Designing a nanobody against phosphoribosyl-ATP pyrophosphatase

How does a binder grip a surface with so little to hold? This site on phosphoribosyl-ATP pyrophosphatase from Actinomycetes combines an alanine-rich helix face with a glycine-containing loop and scattered charges. Small side chains offer few handles, leaving shallow nonpolar surface and exposed backbone to work with.

Target: MSIPVTPREVTRVTPVSPSRGAVPGAIPPRRRPVRHVEFPVVKTFEQLYAELAEKAATRPEGSGTVAQLDAGVHAIGKKIVEEAAEVWMAAEYESDEAAAEEISQLLYHLQVMMVARGLTPDDVYRYL

Starting nanobody: EVQLVESGGGLVQAGGSLRLSCVASGINPELKFMAWYRQPPGNERDWVATILRDLTWYADSVKGRFTVSRDNAKNTLYLQMNSLEPEDTATYYCWDNVRNIWGQGTLVTVSS

Predicted starting complex, target first:
Amino acid sequence: MSIPVTPREVTRVTPVSPSRGAVPGAIPPRRRPVRHVEFPVVKTFEQLYAELAEKAATRPEGSGTVAQLDAGVHAIGKKIVEEAAEVWMAAEYESDEAAAEEISQLLYHLQVMMVARGLTPDDVYRYL
Amino acid sequence: EVQLVESGGGLVQAGGSLRLSCVASGINPELKFMAWYRQPPGNERDWVATILRDLTWYADSVKGRFTVSRDNAKNTLYLQMNSLEPEDTATYYCWDNVRNIWGQGTLVTVSS
């Protein structure tokens, strides 16, 4: 489900665009059998952040994001380093698709850290 | 080293209003990511409202009646509670999500 979190209670953002699906007969499915069938919803960095901030605020049961926030900055930091290494290995030895997937995981964990510290994308963008 | 102190609770008639305050003190007490929770007598603590910068979220039971806000110059979090109902009777706590610290609570009693 891709429910954007809005800057205000009354606004939500949900862009939709096609994404790559599983490729039959090419690479064995990864541990996370993505999806499948319709056009998947593609999220921007900002839309993902809004979703994560909402999860942090509403704390839905079973949320992996909430579990990571509760584990704290140290645990989140270890995941960031882990994913950065996966990005590097995928860029060196795997397909463009694998590299993009690992980059997306790194972006997710960076955003979990941002939420843990109460930082917004604008806080980060001012230094780009 | 940062402490949160709630105030503003009390006894109020149904339909009335109250404003709760949560003052942060200590070293670098900036309020970035804060929430209000409440614990009705004999029940578990329930989420009420959250504020992260300019973003706010509300529990369905309080949406439209309660407003969370923040004054960073005073290091104070507010909860404006309007159209109070007996079901709003609870001890109200502020929570600093970034530091994972709680205030000690302020009691709100709404009588019929």
């Amino acid at each position: 489900m891709s429910i954007p979190v809005t800057p205000r209670e009354v606004t939500r953002v949900t862009p939709v665009s096609p994404s790559r699906g599983a490729v039959p007969g090419a690479i064995p499915p990864r541990r996370r059998p993505v999806r499948h069938v319709e056009f998947p919803v593609v999220k921007t960095f900002e839309q993902l952040y809004a979703e994560l901030a909402e999860k942090a605020a509403t704390r839905p049961e079973g949320s992996g994001t909430v579990a990571q926030l509760d584990a704290g900055v140290h645990a989140i930091g270890k995941k960031i380093v882990e994913e950065a290494a996966e990005v590097w290995m995928a860029a060196e030895y795997e397909s463009d698709e694998a590299a993009a997937e690992e980059i997306s995981q790194l972006l997710y964990h960076l955003q979990v850290m941002m939420v843990a510290r109460g930082l917004t994308p604008d806080d980060v963008y001012r230094y780009l | 080293e940062v402490q949160l102190v709630e105030s503003g609770g009390g006894l109020v008639q149904a339909g009335g209003s109250l404003r709760l305050s949560c003052v942060a003190s200590g070293i670098n007490p900036e309020l970035k990511f804060m929430a209000w929770y409440r614990q009705p007598p004999g029940n578990e603590r329930d989420w009420v409202a959250t504020i992260l910068r300019d973003l706010t979220w509300y529990a369905d039971s309080v949406k439209g009646r309660f407003t969370v806000s923040r004054d960073n110059a005073k290091n104070t979090l507010y909860l404006q509670m309007n159209s109070l109902e007996p079901e709003d009777t609870a001890t109200y706590y502020c929570w600093d999500n970034v530091r994972n610290i709680w205030g000690q609570g302020t009691l709100v009693t709404v009588s019929s």

Nothing here is measured in a lab: structures and outcomes alike are computed predictions. Numbering runs sequentially along each chain, without an antibody scheme. Every swap is in the binder, and each mutant is built from and compared with the best design so far.

1. What do L52→G and Y58→K, both in CDR2, do? Result: they are expected to hurt badly. Binder L52 lies against target G118, while Y58 has no lasting contact. The mutant cannot be placed reliably on the target. Glycine removes the leucine's nonpolar bulk, a plausible cause, though the lysine may contribute.

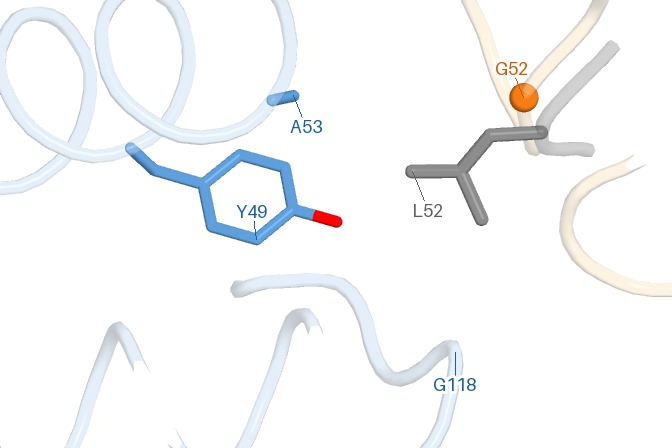
L52→G near target Y49, A53 and G118, with the old side chain gray, the new one orange and target residues blue. Dashes in these pictures mark polar contacts in a single prediction; the text counts only contacts that most of the models share.

2. How does L52→K fare alongside its CDR2 neighbour D54→Y? Result: a large loss is expected. No dependable binding pose emerges. Lysine brings a charge to where leucine covers target G118, which may be costly. Binder D54 has no regular contact to lose, but its swap cannot be cleared of blame.

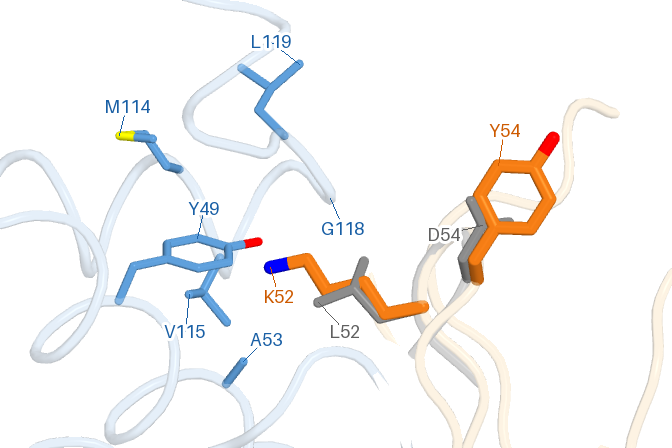
L52→K and D54→Y, overlaid on the earlier pose near target Y49, A53, V115 and G118.

3. What follows from P29→A and E30→D in CDR1? Result: the pair is expected to help, and is carried forward. Neither position holds a contact before or after, so direct contacts do not explain the gain. The pose shifts, perhaps because the loop changes shape. Binder L52 now only grazes target Y49 and A53.

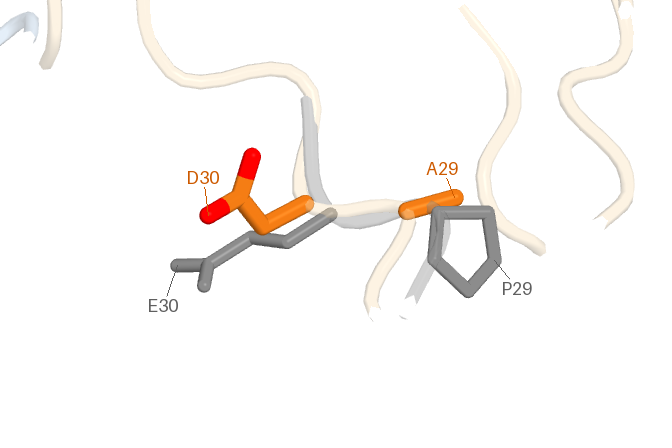
P29→A and E30→D, with the old binder overlaid on the new pose and no target residue near enough to draw.

4. What happens with L52→F and R53→L in CDR2? Result: this mutant is expected to hurt greatly. Binder R53 rests on target T120 and forms a salt bridge with target D123. Leucine cannot supply that charge, and phenylalanine asks for more room at 52. Either could explain why the model finds no convincing pose.

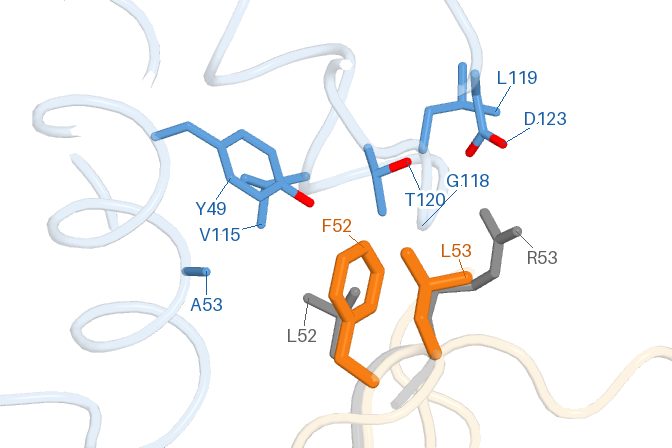
R53→L and L52→F, overlaid on the earlier pose near target Y49, A53, G118, T120 and D123.

5. And if R53→L comes with N100→I in CDR3? Result: again, the swaps are expected to hurt badly. The pose becomes uncertain. Binder N100 has no stable contact, so suspicion falls on losing the arginine's bridge to target D123, although the swap is still not tested alone.

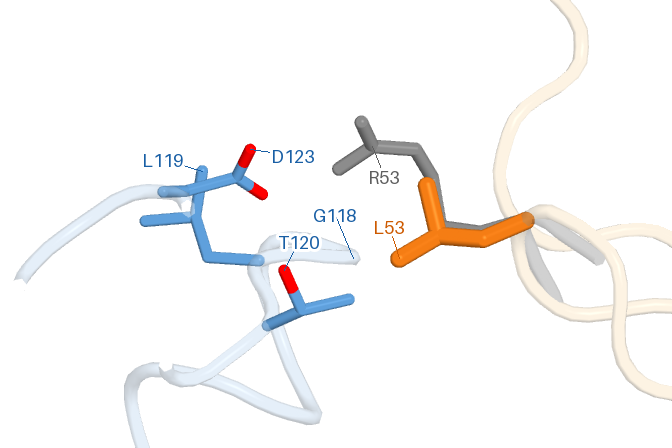
R53→L, overlaid on the earlier pose near target G118, T120 and D123.

6. What do K32→L in CDR1 and N97→Q in CDR3 change? Result: expect them to hurt severely. Binder K32 hydrogen-bonds to the backbone of target R117 and lies against G118, despite R117's nearby positive charge. Binder N97 just brushes target A56. The mutant has no trustworthy pose, possibly because leucine's side chain cannot donate a hydrogen bond.

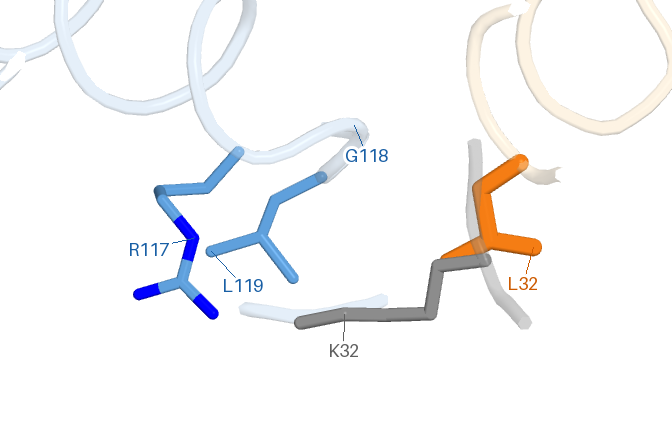
K32→L near target R117, G118 and L119.

7. How does isoleucine do in two places, F33→I in CDR1 and L52→I? Result: a steep drop in predicted binding, with no reliable pose. Binder F33 covers target A56 and V115, and L52 skims target Y49 and A53. Isoleucine is also nonpolar, but branches close to the backbone and lacks a flat ring, so shape may be the problem at either position.

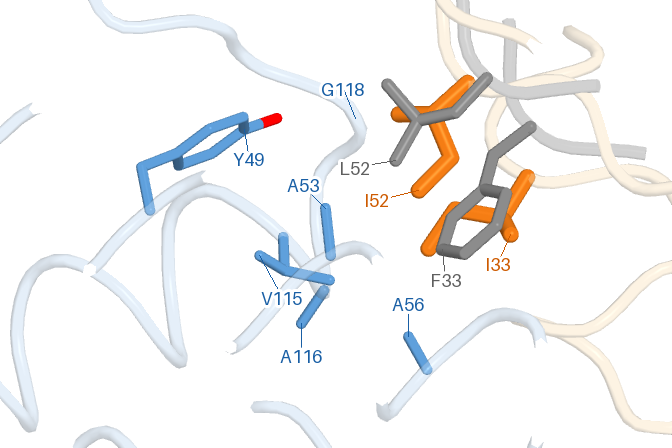
F33→I and L52→I near target Y49, A53, A56 and V115.

8. What comes of T50→M in CDR2 with W95→D in CDR3? Result: together they are expected to hurt greatly. Binder T50 sits against target A57, and W95 makes glancing contact with target R59. Methionine may crowd the helix, or aspartate may poorly replace a large ring. With the mutant's placement unresolved, the contacts cannot decide.

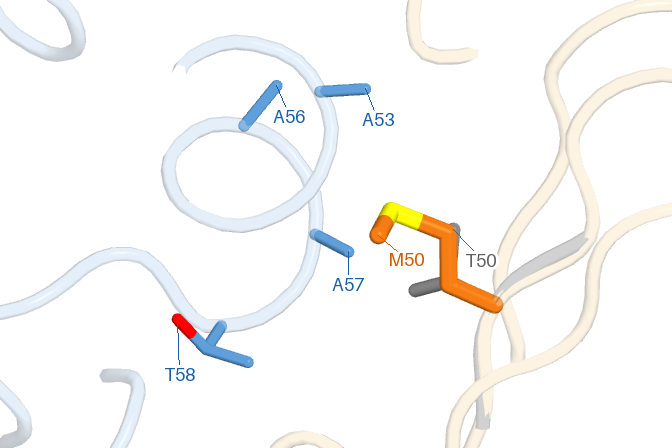
T50→M, overlaid on the earlier pose near target A53, A56, A57 and T58.

9. What about R53→N with W95→E? Result: these swaps are expected to hurt badly. Asparagine is polar, but short and neutral, so it cannot reproduce the salt bridge to target D123. Glutamate might seem a partner for target R59, yet no credible pose forms to show such a pairing.

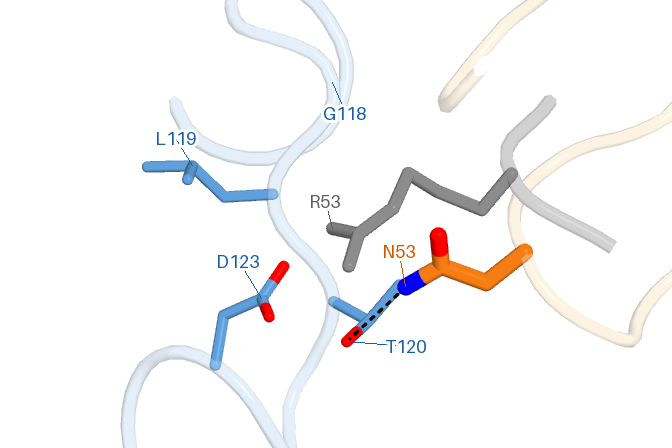
R53→N near target G118, T120 and D123.

10. How does the binder take W57→I in CDR2 with W95→Q? Result: a heavy loss is expected, and the pose is again undefined. Binder W57 spreads across target A53, E54 and A57, a stretch of helix that isoleucine would probably cover less well. Both swaps remove an aromatic ring, and their effects cannot be separated.

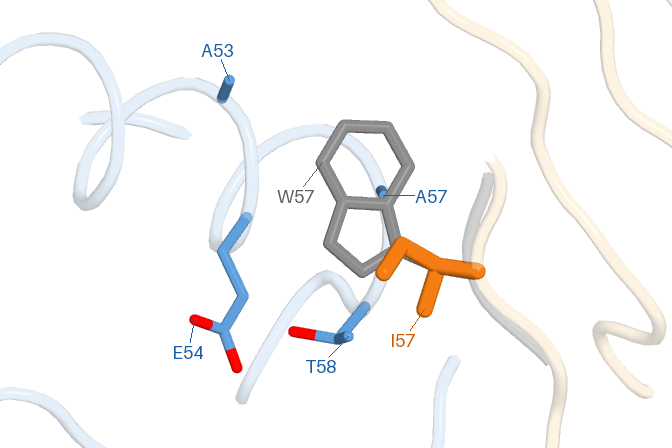
W57→I, overlaid on the earlier pose near target A53, E54 and A57.

11. What is the effect of M34→V in CDR1 with N97→L? Result: the pair is expected to hurt. Position 34 makes no persistent contact in either form, and L97 grazes target A56 just as N97 does. The contacts leave this loss unexplained.

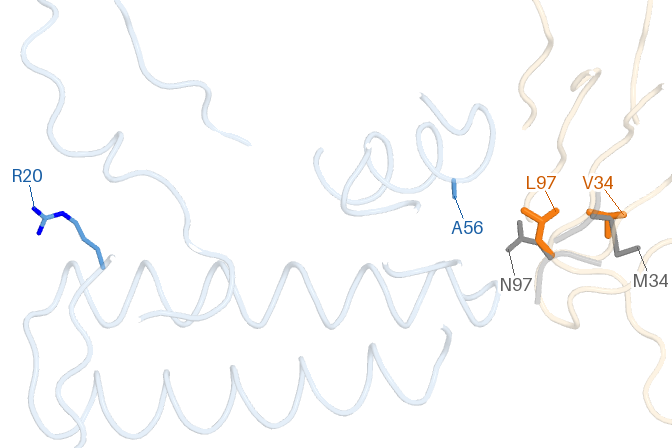
N97→L and M34→V, with target R20 and A56.

12. What does R53→H do alone? Result: it is expected to hurt. Histidine stays on target T120 and hydrogen-bonds to the backbone of target G118, which binder L52 now also presses against. The salt bridge to target D123 is gone, however. The new contacts apparently do not make up for replacing a long, charged side chain with a mostly neutral one.

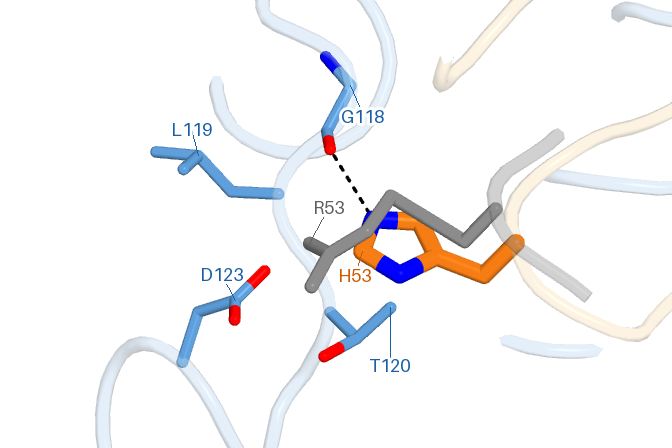
R53→H near target G118, T120 and D123.

13. What do two phenylalanines, W57→F and N100→F, bring? Result: they are expected to help, and both are kept. Binder F57 covers the same target A53, E54 and A57 as tryptophan, while F100 gains light contact with target L69, D70 and G72. Binder L52 settles onto target A53 and G118, and binder R53 onto G118. The smaller ring may let CDR2 sit closer, but neither swap can claim the gain alone.

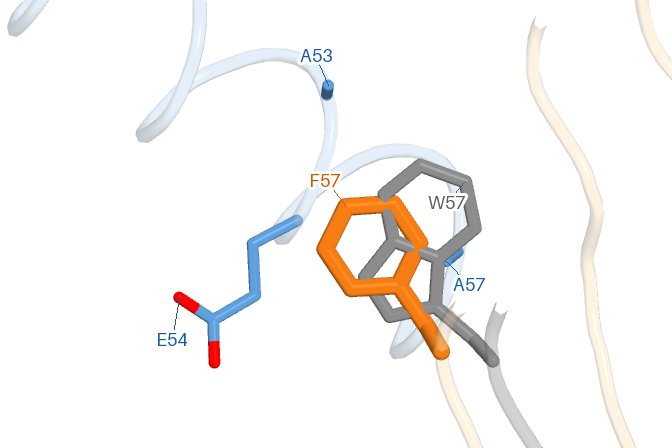
W57→F near target A53, E54 and A57.

14. How does L52→M do by itself? Result: it is expected to hurt badly. Methionine keeps contact with target G118 but trades target A53 for Y49, and binder R53 no longer rests against G118. Since both side chains are nonpolar and similar in size, leucine's particular branched shape seems to matter.

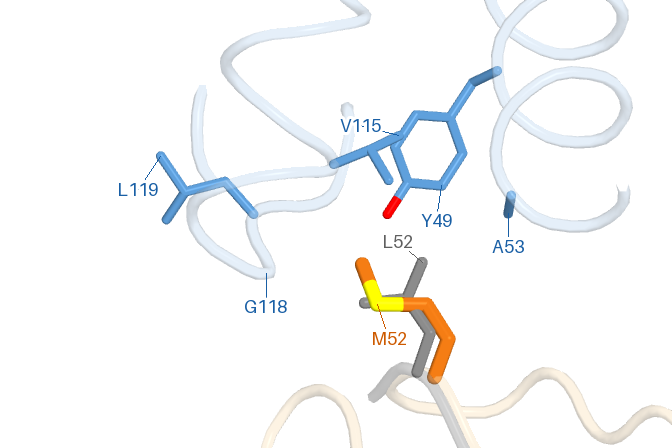
L52→M near target Y49, A53 and G118.

15. What does W95→Y do in CDR3? Result: the swap is expected to help, and joins the best design so far. By now W95 has no consistent target contact, and tyrosine makes none either. The pose shifts, so the benefit may be indirect, but the contacts at this position give no explanation.

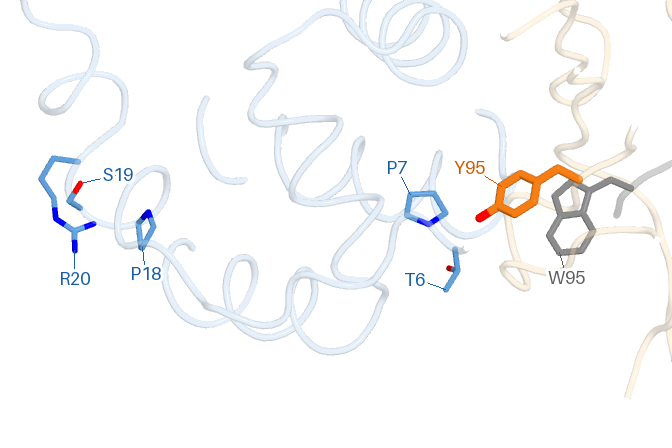
W95→Y, with target T6, P7, P18, S19 and R20.

16. What happens with R53→K? Result: expect it to hurt. Lysine retains the contact with target T120 and the salt bridge to D123. It loses the arginine's packing and backbone hydrogen bond at target G118, and the pose moves. Charge alone seems insufficient: arginine's broad tip can serve several partners at once.

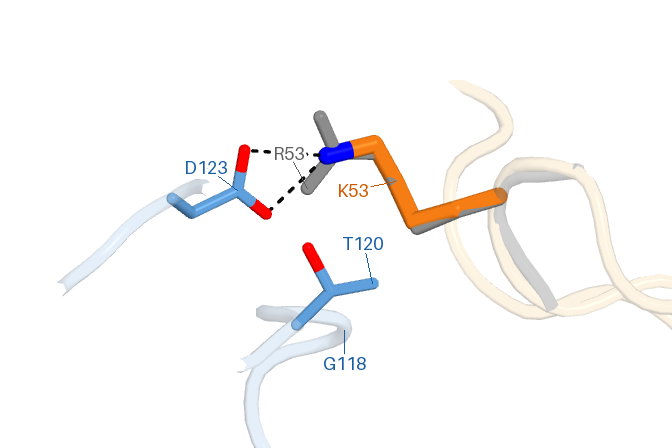
R53→K near target G118, T120 and D123, with the old binder overlaid on the new pose.

17. What does K32→M do alone? Result: it is expected to hurt severely. Methionine removes the like-charge pairing with target R117, but also the hydrogen bond to its backbone, and only brushes target G118. Binder R53 loses its own hydrogen bond to G118 too. Lysine's polar contact appears to outweigh any repulsion, consistent with the mutant containing K32→L.

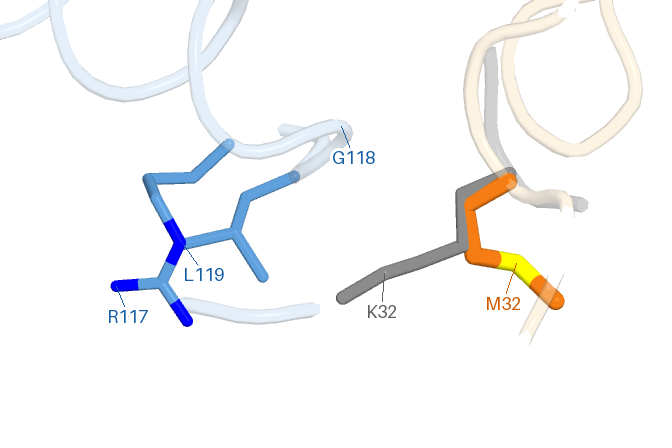
K32→M near target R117, G118 and L119.

The best design overall is mutant 15, carrying P29→A, E30→D, W57→F, W95→Y and N100→F. Its predicted binding is far better than that of the start, and its interface is modelled with confidence.

Final nanobody: EVQLVESGGGLVQAGGSLRLSCVASGINADLKFMAWYRQPPGNERDWVATILRDLTFYADSVKGRFTVSRDNAKNTLYLQMNSLEPEDTATYYCYDNVRFIWGQGTLVTVSS

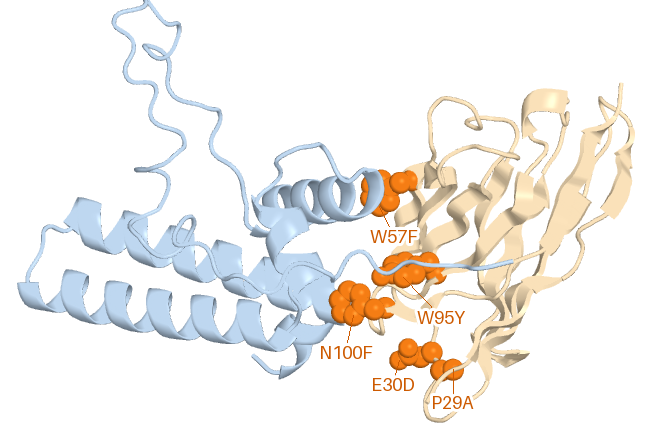
The final complex, with the target pale blue, the binder pale orange and side chains that differ from the start as orange spheres.

What does this target want? At its loop, the predictions favor long, positively charged hydrogen-bond donors: binder K32 for the backbone of target R117, and binder R53 for target G118, T120 and D123. Between loop and helix, they favor leucine at 52, fitted against target A53 and G118.

On the helical surface, they favor aromatic cover, with binder F33 over target A56 and V115, and binder F57 over target A53, E54 and A57. Binder W47 and T50 also meet target A57, and V98 lies against target R117, though none is tested alone. Tyrosine at 95 and the A29/D30 pair are favored without steady contacts.

The predictions argue against nonpolar replacements at 32, and against even close substitutes such as methionine at 52 or lysine at 53. Removing the rings at 33, 57 or 95 also looks risky, although that evidence comes only from paired swaps.